# Editing a nanobody against Pcc1

The target is the transcription factor Pcc1 from rosids.

Target sequence: MATPPQWEFSCDMEMYFGSEENASIVYAALAVDKELQPDKVKRLMTVSDGKLSVHFEATEARFLRASFSAFVDVLTLATKTIEEFGQVMKL

Starting nanobody, numbered sequentially rather than by an antibody scheme: EVQLVESGGGLVQPGGSLRLSCAASRFPFQYFAMYWVRQAPGKGLEWVSEISHDGSTTKYPDSVKGRFTISRDNAKNTLYLQMNSLRPEDTAVYYCAAHLRFSSSSSDFALAYRGQGTLVTVSS

The predicted pose of the binder on its target:
Amino acid sequence: MATPPQWEFSCDMEMYFGSEENASIVYAALAVDKELQPDKVKRLMTVSDGKLSVHFEATEARFLRASFSAFVDVLTLATKTIEEFGQVMKL
Amino acid sequence: EVQLVESGGGLVQPGGSLRLSCAASRFPFQYFAMYWVRQAPGKGLEWVSEISHDGSTTKYPDSVKGRFTISRDNAKNTLYLQMNSLRPEDTAVYYCAAHLRFSSSSSDFALAYRGQGTLVTVSS
């Protein structure tokens, strides 16, 4: 008999930044934000082809919702950064 | 925090047209693919159209191809669906959605970030 899954809730998203450089800038900004409750929420992020892919898993829906909401706040700030400075700065 | 508000639905005769709108806020809309889904009475969600983040690529299932056109205005954070040659089987609540998928291993969820929907009724 299989044990009940602990990571019942998930979210997948993809964001398209048009260049690997911009996607990497956003990735780096988001990577600073460490998970405060790693036994309740996991986050995986990858950058490829100017695309940022993010996967969340959580033990409860409320943790998923909280982590996603915080992520969108940081994402919004990071995208404003690439709009203001990404064209003049190189990584 | 993500907010999507659909509008433009109504009662229309077969062969008629409607244009749906979706106002998006509280997320960086211009970096996300967007799509329309619909739910007919007593049925599950059906994908209706998808548009890339910059509008350069659009996709449709055969059931609506040639009749429906998805578009977006990233300056206004707005997604559109132009529906022509409407048929009674197009009757449904229409939702816009970001390219997000929420799920549970114990059950399937509909897309978590969609609006309240707008009703389209196609009837004589």

All structures and binding outcomes here are computed predictions, not measurements.

Variant 1. What does Y31->F do in the binder's CDR1? Result: it ranks worse than the starting design, which remains the running best. Phenylalanine keeps the backbone hydrogen bond with target Y16 and still lies against target F17 and T79, but it lacks the hydroxyl that bonds to target E83. That loss probably outweighs the packing gained by binder P28 and F109.

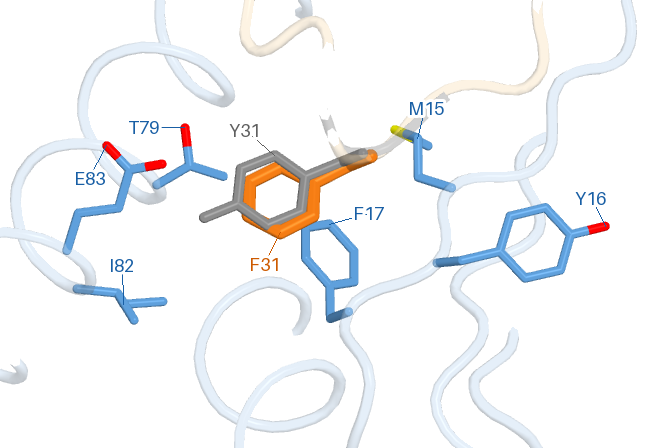
Y31->F, with the old side chain gray, the new one orange, and target M15, Y16, F17, T79, I82 and E83 blue. Throughout, dashed lines are the polar contacts of just the one model drawn; the text counts only contacts that most of the models share.

Variant 2. What about Y31->F + F32->I in CDR1, with S107->D in CDR3? Result: the ranking is about the same, and the starting design stays. Binder F31 again loses the bond to target E83, while I32 keeps target M15 and trades target L75 for M13. Binder D107 makes no lasting contact. New contacts from binder S103 and S105 around target E8 and S10 may offset the losses.

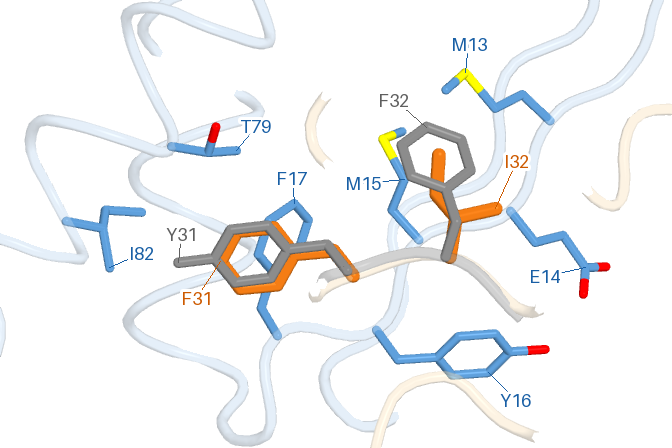
Y31->F + F32->I beside target M13 through F17, T79 and I82.

Variant 3. How does S103->R + A112->D in CDR3 fare? Result: it ranks better and becomes the running best, carrying both edits forward. Binder R103 keeps serine's backbone pairing with target S10, and position 112 has no stable contact before or after. The contacts do not explain the gain, and neither edit can be credited alone.

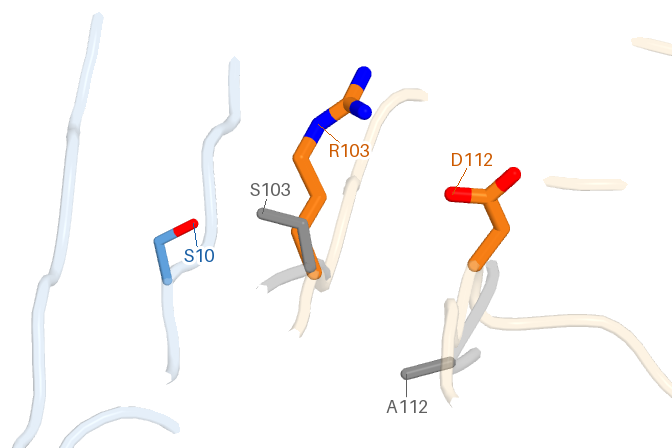
S103->R + A112->D, shown with target S10.

Variant 4. What happens with P28->D + S106->H, in CDR1 and CDR3? Result: this variant ranks far worse and is dropped. No reliable pose emerges, so only the old contacts offer clues. Binder P28 rests on L75 and T79 of a target helix, whereas S106 only grazes target E8. Putting a charge against that partly nonpolar surface is a plausible cause, though the edits are not separated.

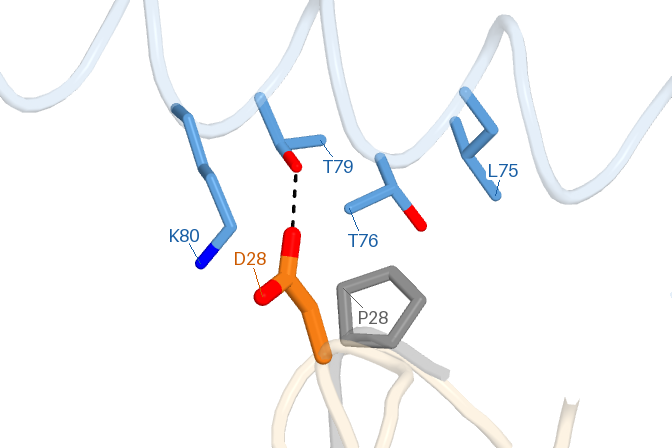
P28->D beside target L75, T76, T79 and K80.

Variant 5. Where does Y31->F + R101->G + F102->L land? Result: it ranks worse than the running best. The pose shifts, and binder F31 loses target E83 while reaching target M89 and L91. In CDR3, G101 gives up the backbone pairing with target D12. Binder L102 bonds to the backbone of target S10, where F102 had nestled against target C11, L64 and F68. Binder L100 and R103 lose their contacts too, so a flexible glycine and a smaller side chain may be letting the loop slip.

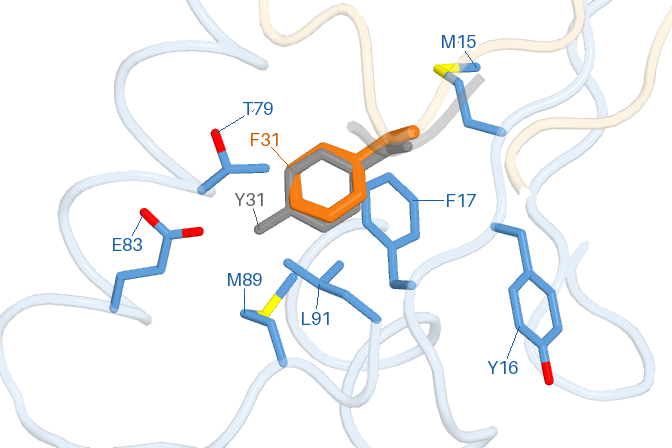
Y31->F among target M15, Y16, F17, T79, E83, M89 and L91.

Variant 6. What does S107->D do alone? Result: the ranking hardly moves, and the edit is not kept. Neither serine nor aspartate holds a target contact at this CDR3 position, which probably explains why the charge is tolerated. Elsewhere, binder Y31 adds packing against target E83.

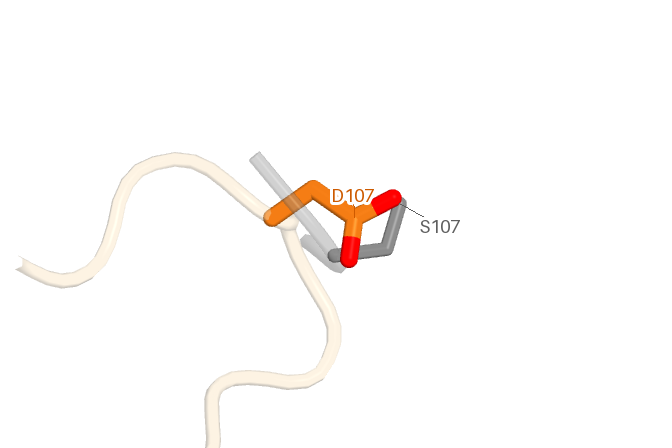
S107->D, with no target residue close enough to draw.

Variant 7. How does R26->S + S105->R + Y113->M compare? Result: it is roughly level with the running best, which stays. Binder position 26 only skims target V72 either way. In CDR3, R105 keeps its backbone bond with target E8 and adds packing there, and neighboring S106 gains hydrogen bonds to the same residue. Binder M113, however, loses tyrosine's contact with target F68, so gains and losses may cancel.

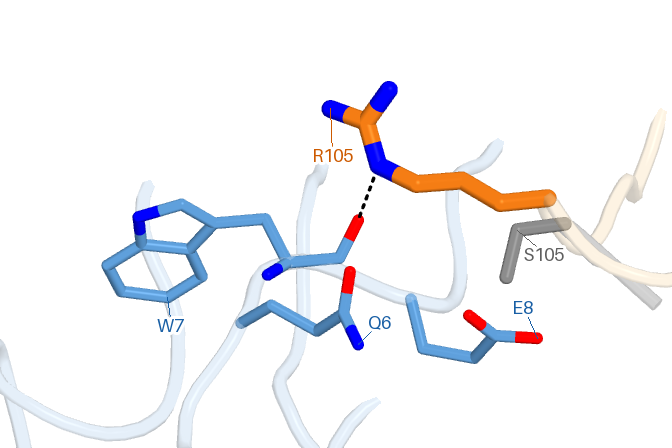
S105->R beside target Q6, W7 and E8.

Variant 8. What follows from F32->P + R101->S + S104->R? Result: a far worse ranking, and no edit is kept. The pose moves, and binder position 32 leaves target M15 and L75 for M13. Binder S101 touches target C11 but loses the backbone bond to target D12, and R104 loses target F9. Binder V2 and L100 also come away from target F68. Losing strand pairing and hydrophobic packing together is the likely cost.

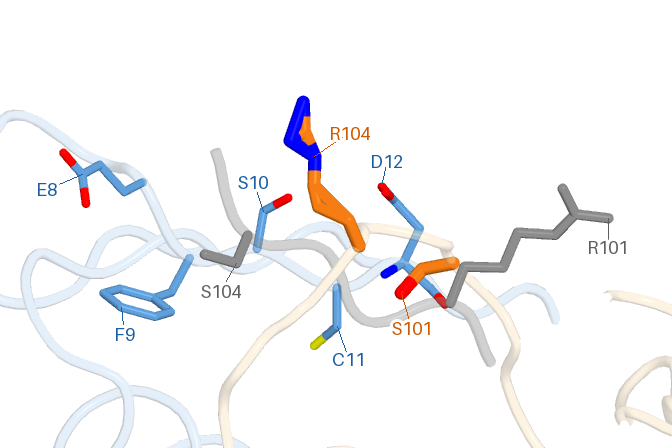
R101->S + S104->R along target E8 through D12.

Variant 9. What about H99->L + R103->S + D112->A in CDR3? Result: it ranks worse and is set aside. Where histidine only brushed the target, binder L99 settles against target C11, M13 and F68. Its neighbor L100 loses those last two partners, suggesting that the leucines compete for one site. Backbone bonds from binder R101 to target D12 and from position 103 to target S10 also disappear, while position 112 stays out of contact. Because variant 3 is undone here too, L99 cannot take sole blame.

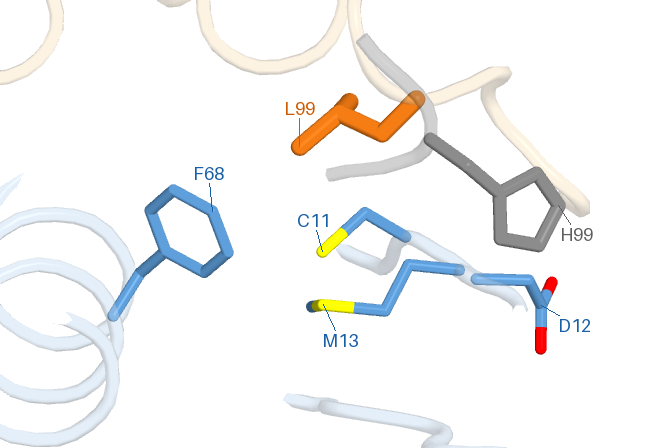
H99->L with target C11, D12, M13 and F68, the old binder laid onto the new pose.

Variant 10. How does Q30->H + Y31->V in CDR1 fare? Result: there is little difference, and the running best stands. Histidine preserves glutamine's hydrogen bond to target E83. Valine loses target T79 and E83, but keeps target F17 and the backbone bond to target Y16, and adds target M15. Binder P28 also gains target T76, so fresh packing may make up for the missing tyrosine.

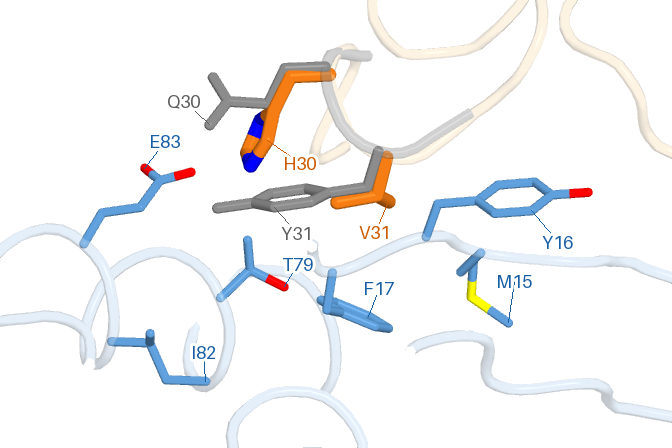
Q30->H + Y31->V near target M15, Y16, F17, T79, I82 and E83.

Variant 11. What is the effect of Q30->R? Result: it ranks about the same and is not carried forward. The hydrogen bond to target E83 becomes a salt bridge, and binder Y31 gains packing on that glutamate. The charge attraction may only just repay the cost of shedding water and ordering a long side chain.

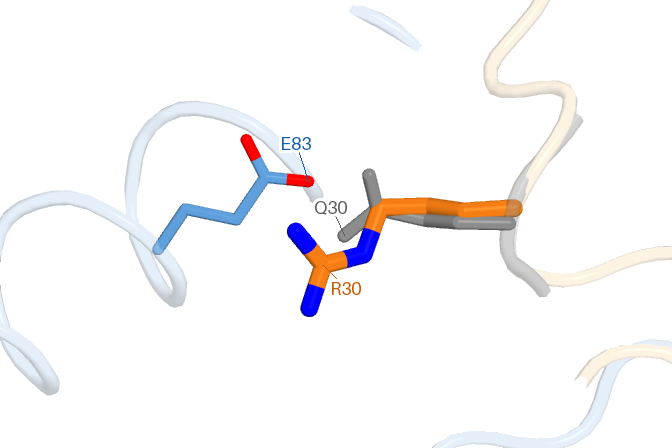
Q30->R beside target E83.

Variant 12. Where does T57->D + R103->S + L111->N land? Result: it ranks better, and all three edits enter the running best. The restored binder S103 keeps its backbone pairing with target S10 and adds side-chain hydrogen bonds to the backbone of target E8 and S10, a job that suits a small hydroxyl. Binder F32, S105 and S106 gain contacts along the same strand, while V2 and F102 lose theirs on the target helix. Binder positions 57 in CDR2 and 111 in CDR3 have no persistent contact before or after. A closer fit to the strand may explain the gain, but no edit is isolated.

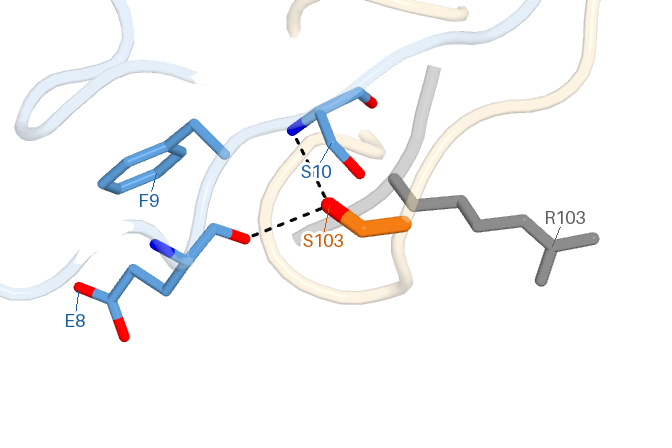
R103->S beside target E8, F9 and S10.

Variant 13. What happens with Y31->M + H53->L + R101->I, one edit in each CDR? Result: the variant ranks far worse and is discarded. It cannot be placed on the target with confidence. In the running best, binder Y31 engages target Y16, F17, T79 and E83, binder H53 leans on target Y16, and binder R101 pairs with target D12 and forms a salt bridge with target E14. Nonpolar replacements at all three sites probably disturb too much at once.

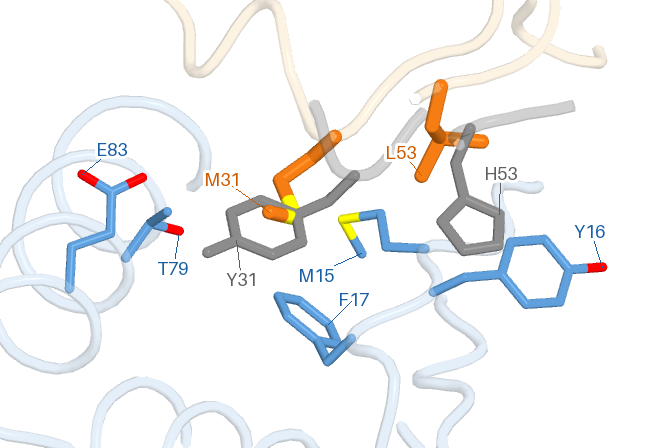
Y31->M + H53->L with target M15, Y16, F17, T79 and E83.

Variant 14. What does Y113->L do at the end of CDR3? Result: it ranks better, and L113 joins the running best. Like tyrosine, leucine sits against target F68. Binder V2 regains its contact with that ring, although binder F32 loses target M13. A compact, branched side chain may fit here more neatly than tyrosine, while holding a contact that flexible methionine did not in variant 7.

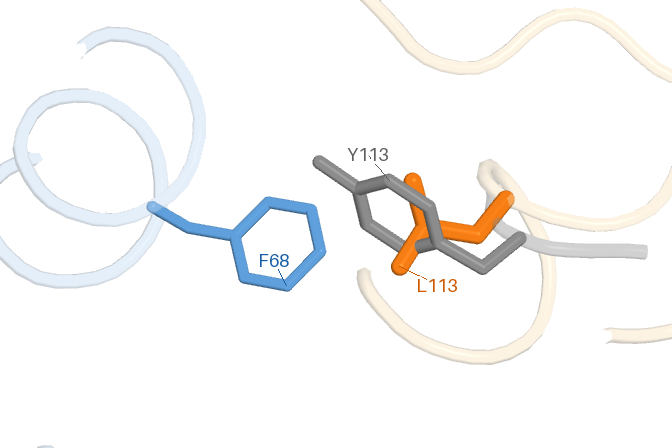
Y113->L beside target F68.

Variant 15. How does S103->Y compare? Result: it ranks worse, so serine stays. Tyrosine retains the backbone pairing and packing with target S10 and adds packing and a hydrogen bond at target D12. However, serine's side-chain bonds to the backbone of target E8 and S10 vanish, and binder S105 loses its packing on target E8. Those close contacts appear to matter more in this design than the new ones, including gains by binder H99 and F109.

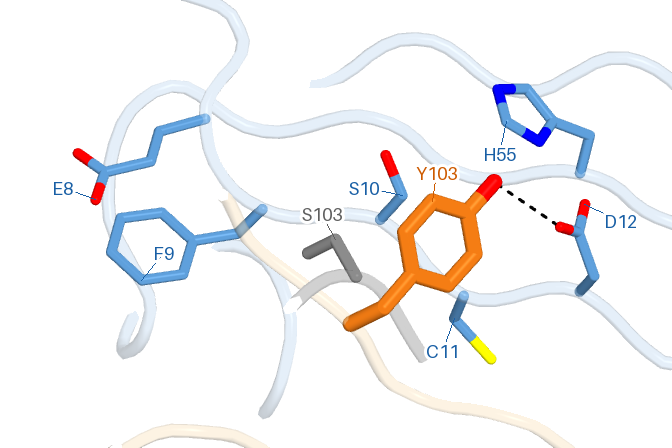
S103->Y with target E8 through D12 and H55.

Variant 16. What about F32->L in CDR1? Result: this single edit ranks far worse and is not kept. Leucine still touches target M15 but no longer reaches target L75. Binder P28 loses target T79 and binder V2 loses target F68, though binder Y31 picks up target M15. The phenyl ring seems to bridge strand and helix. Isoleucine also lost target L75 in variant 2 without a net penalty, so side-chain shape and the surrounding sequence probably matter as well.

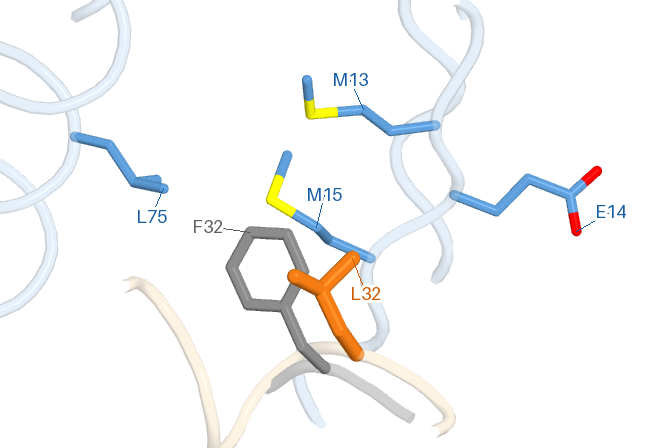
F32->L among target M13, E14, M15 and L75.

Variant 17. What comes of Q30->I + S103->M + D108->S? Result: a worse ranking leaves the running best unchanged. Isoleucine cannot make glutamine's hydrogen bond to target E83, and methionine keeps only the backbone pairing with target S10. Binder position 108 loses a faint contact with target R65. The missing polar bonds are the likely cost, despite new contacts from binder S105 to target E8 and binder F109 to target A61.

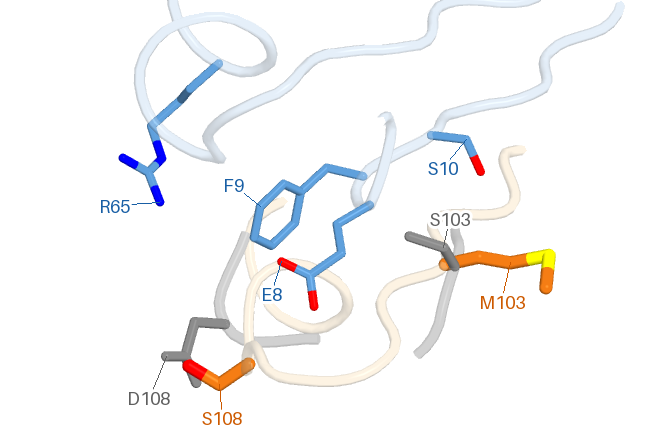
S103->M + D108->S with target E8, F9, S10 and R65.

The overall best is variant 14, which ranks far better than the start and has a confidently predicted interface. It carries T57->D + L111->N + A112->D + Y113->L, with position 103 back at its original serine.

Final sequence: EVQLVESGGGLVQPGGSLRLSCAASRFPFQYFAMYWVRQAPGKGLEWVSEISHDGSDTKYPDSVKGRFTISRDNAKNTLYLQMNSLRPEDTAVYYCAAHLRFSSSSSDFANDLRGQGTLVTVSS

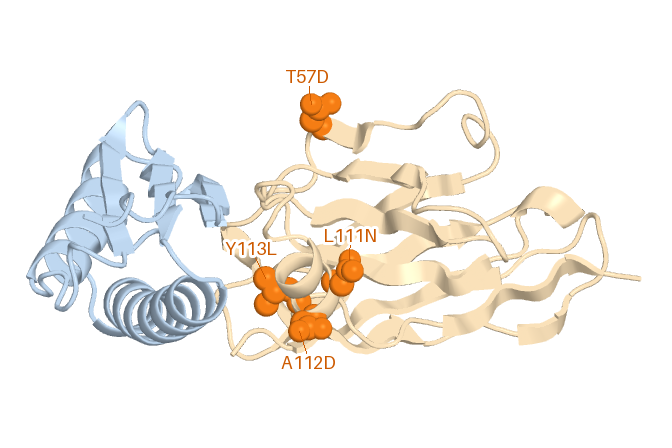
The whole final complex, with the target pale blue, the binder pale orange, and side chains that differ from the start as orange spheres.

What does Pcc1 want from a binder? The predictions favor one that pairs with its strand and covers the neighboring helical surface. Binder Y31, R101 and S103 make backbone bonds with target Y16, D12 and S10 respectively. In the final setting, position 103 favors a small serine whose hydroxyl also reaches the target backbone.

Hydrophobic side chains supply the cover. Binder P28 lies on target L75, T76 and T79, aromatic F32 spans target M15 and L75, and F102 meets target C11. Binder V2, L100, F109 and L113 gather around target F68, with leucine preferred to tyrosine at 113. Polar partners complete the modelled interface: binder Q30 and Y31 hydrogen-bond to target E83, and binder D112 ends up in a salt bridge with target R65. Binder position 30 accepts other hydrogen-bond donors, and 107 tolerates a negative charge.

The predictions argue against the single edits Y31->F, F32->L and S103->Y. They also disfavor combinations that put aspartate at binder position 28, replace R101 or dislodge L100, although the individual causes there remain uncertain. An added contact is seldom favored when it costs the strand pairing or packing already in place.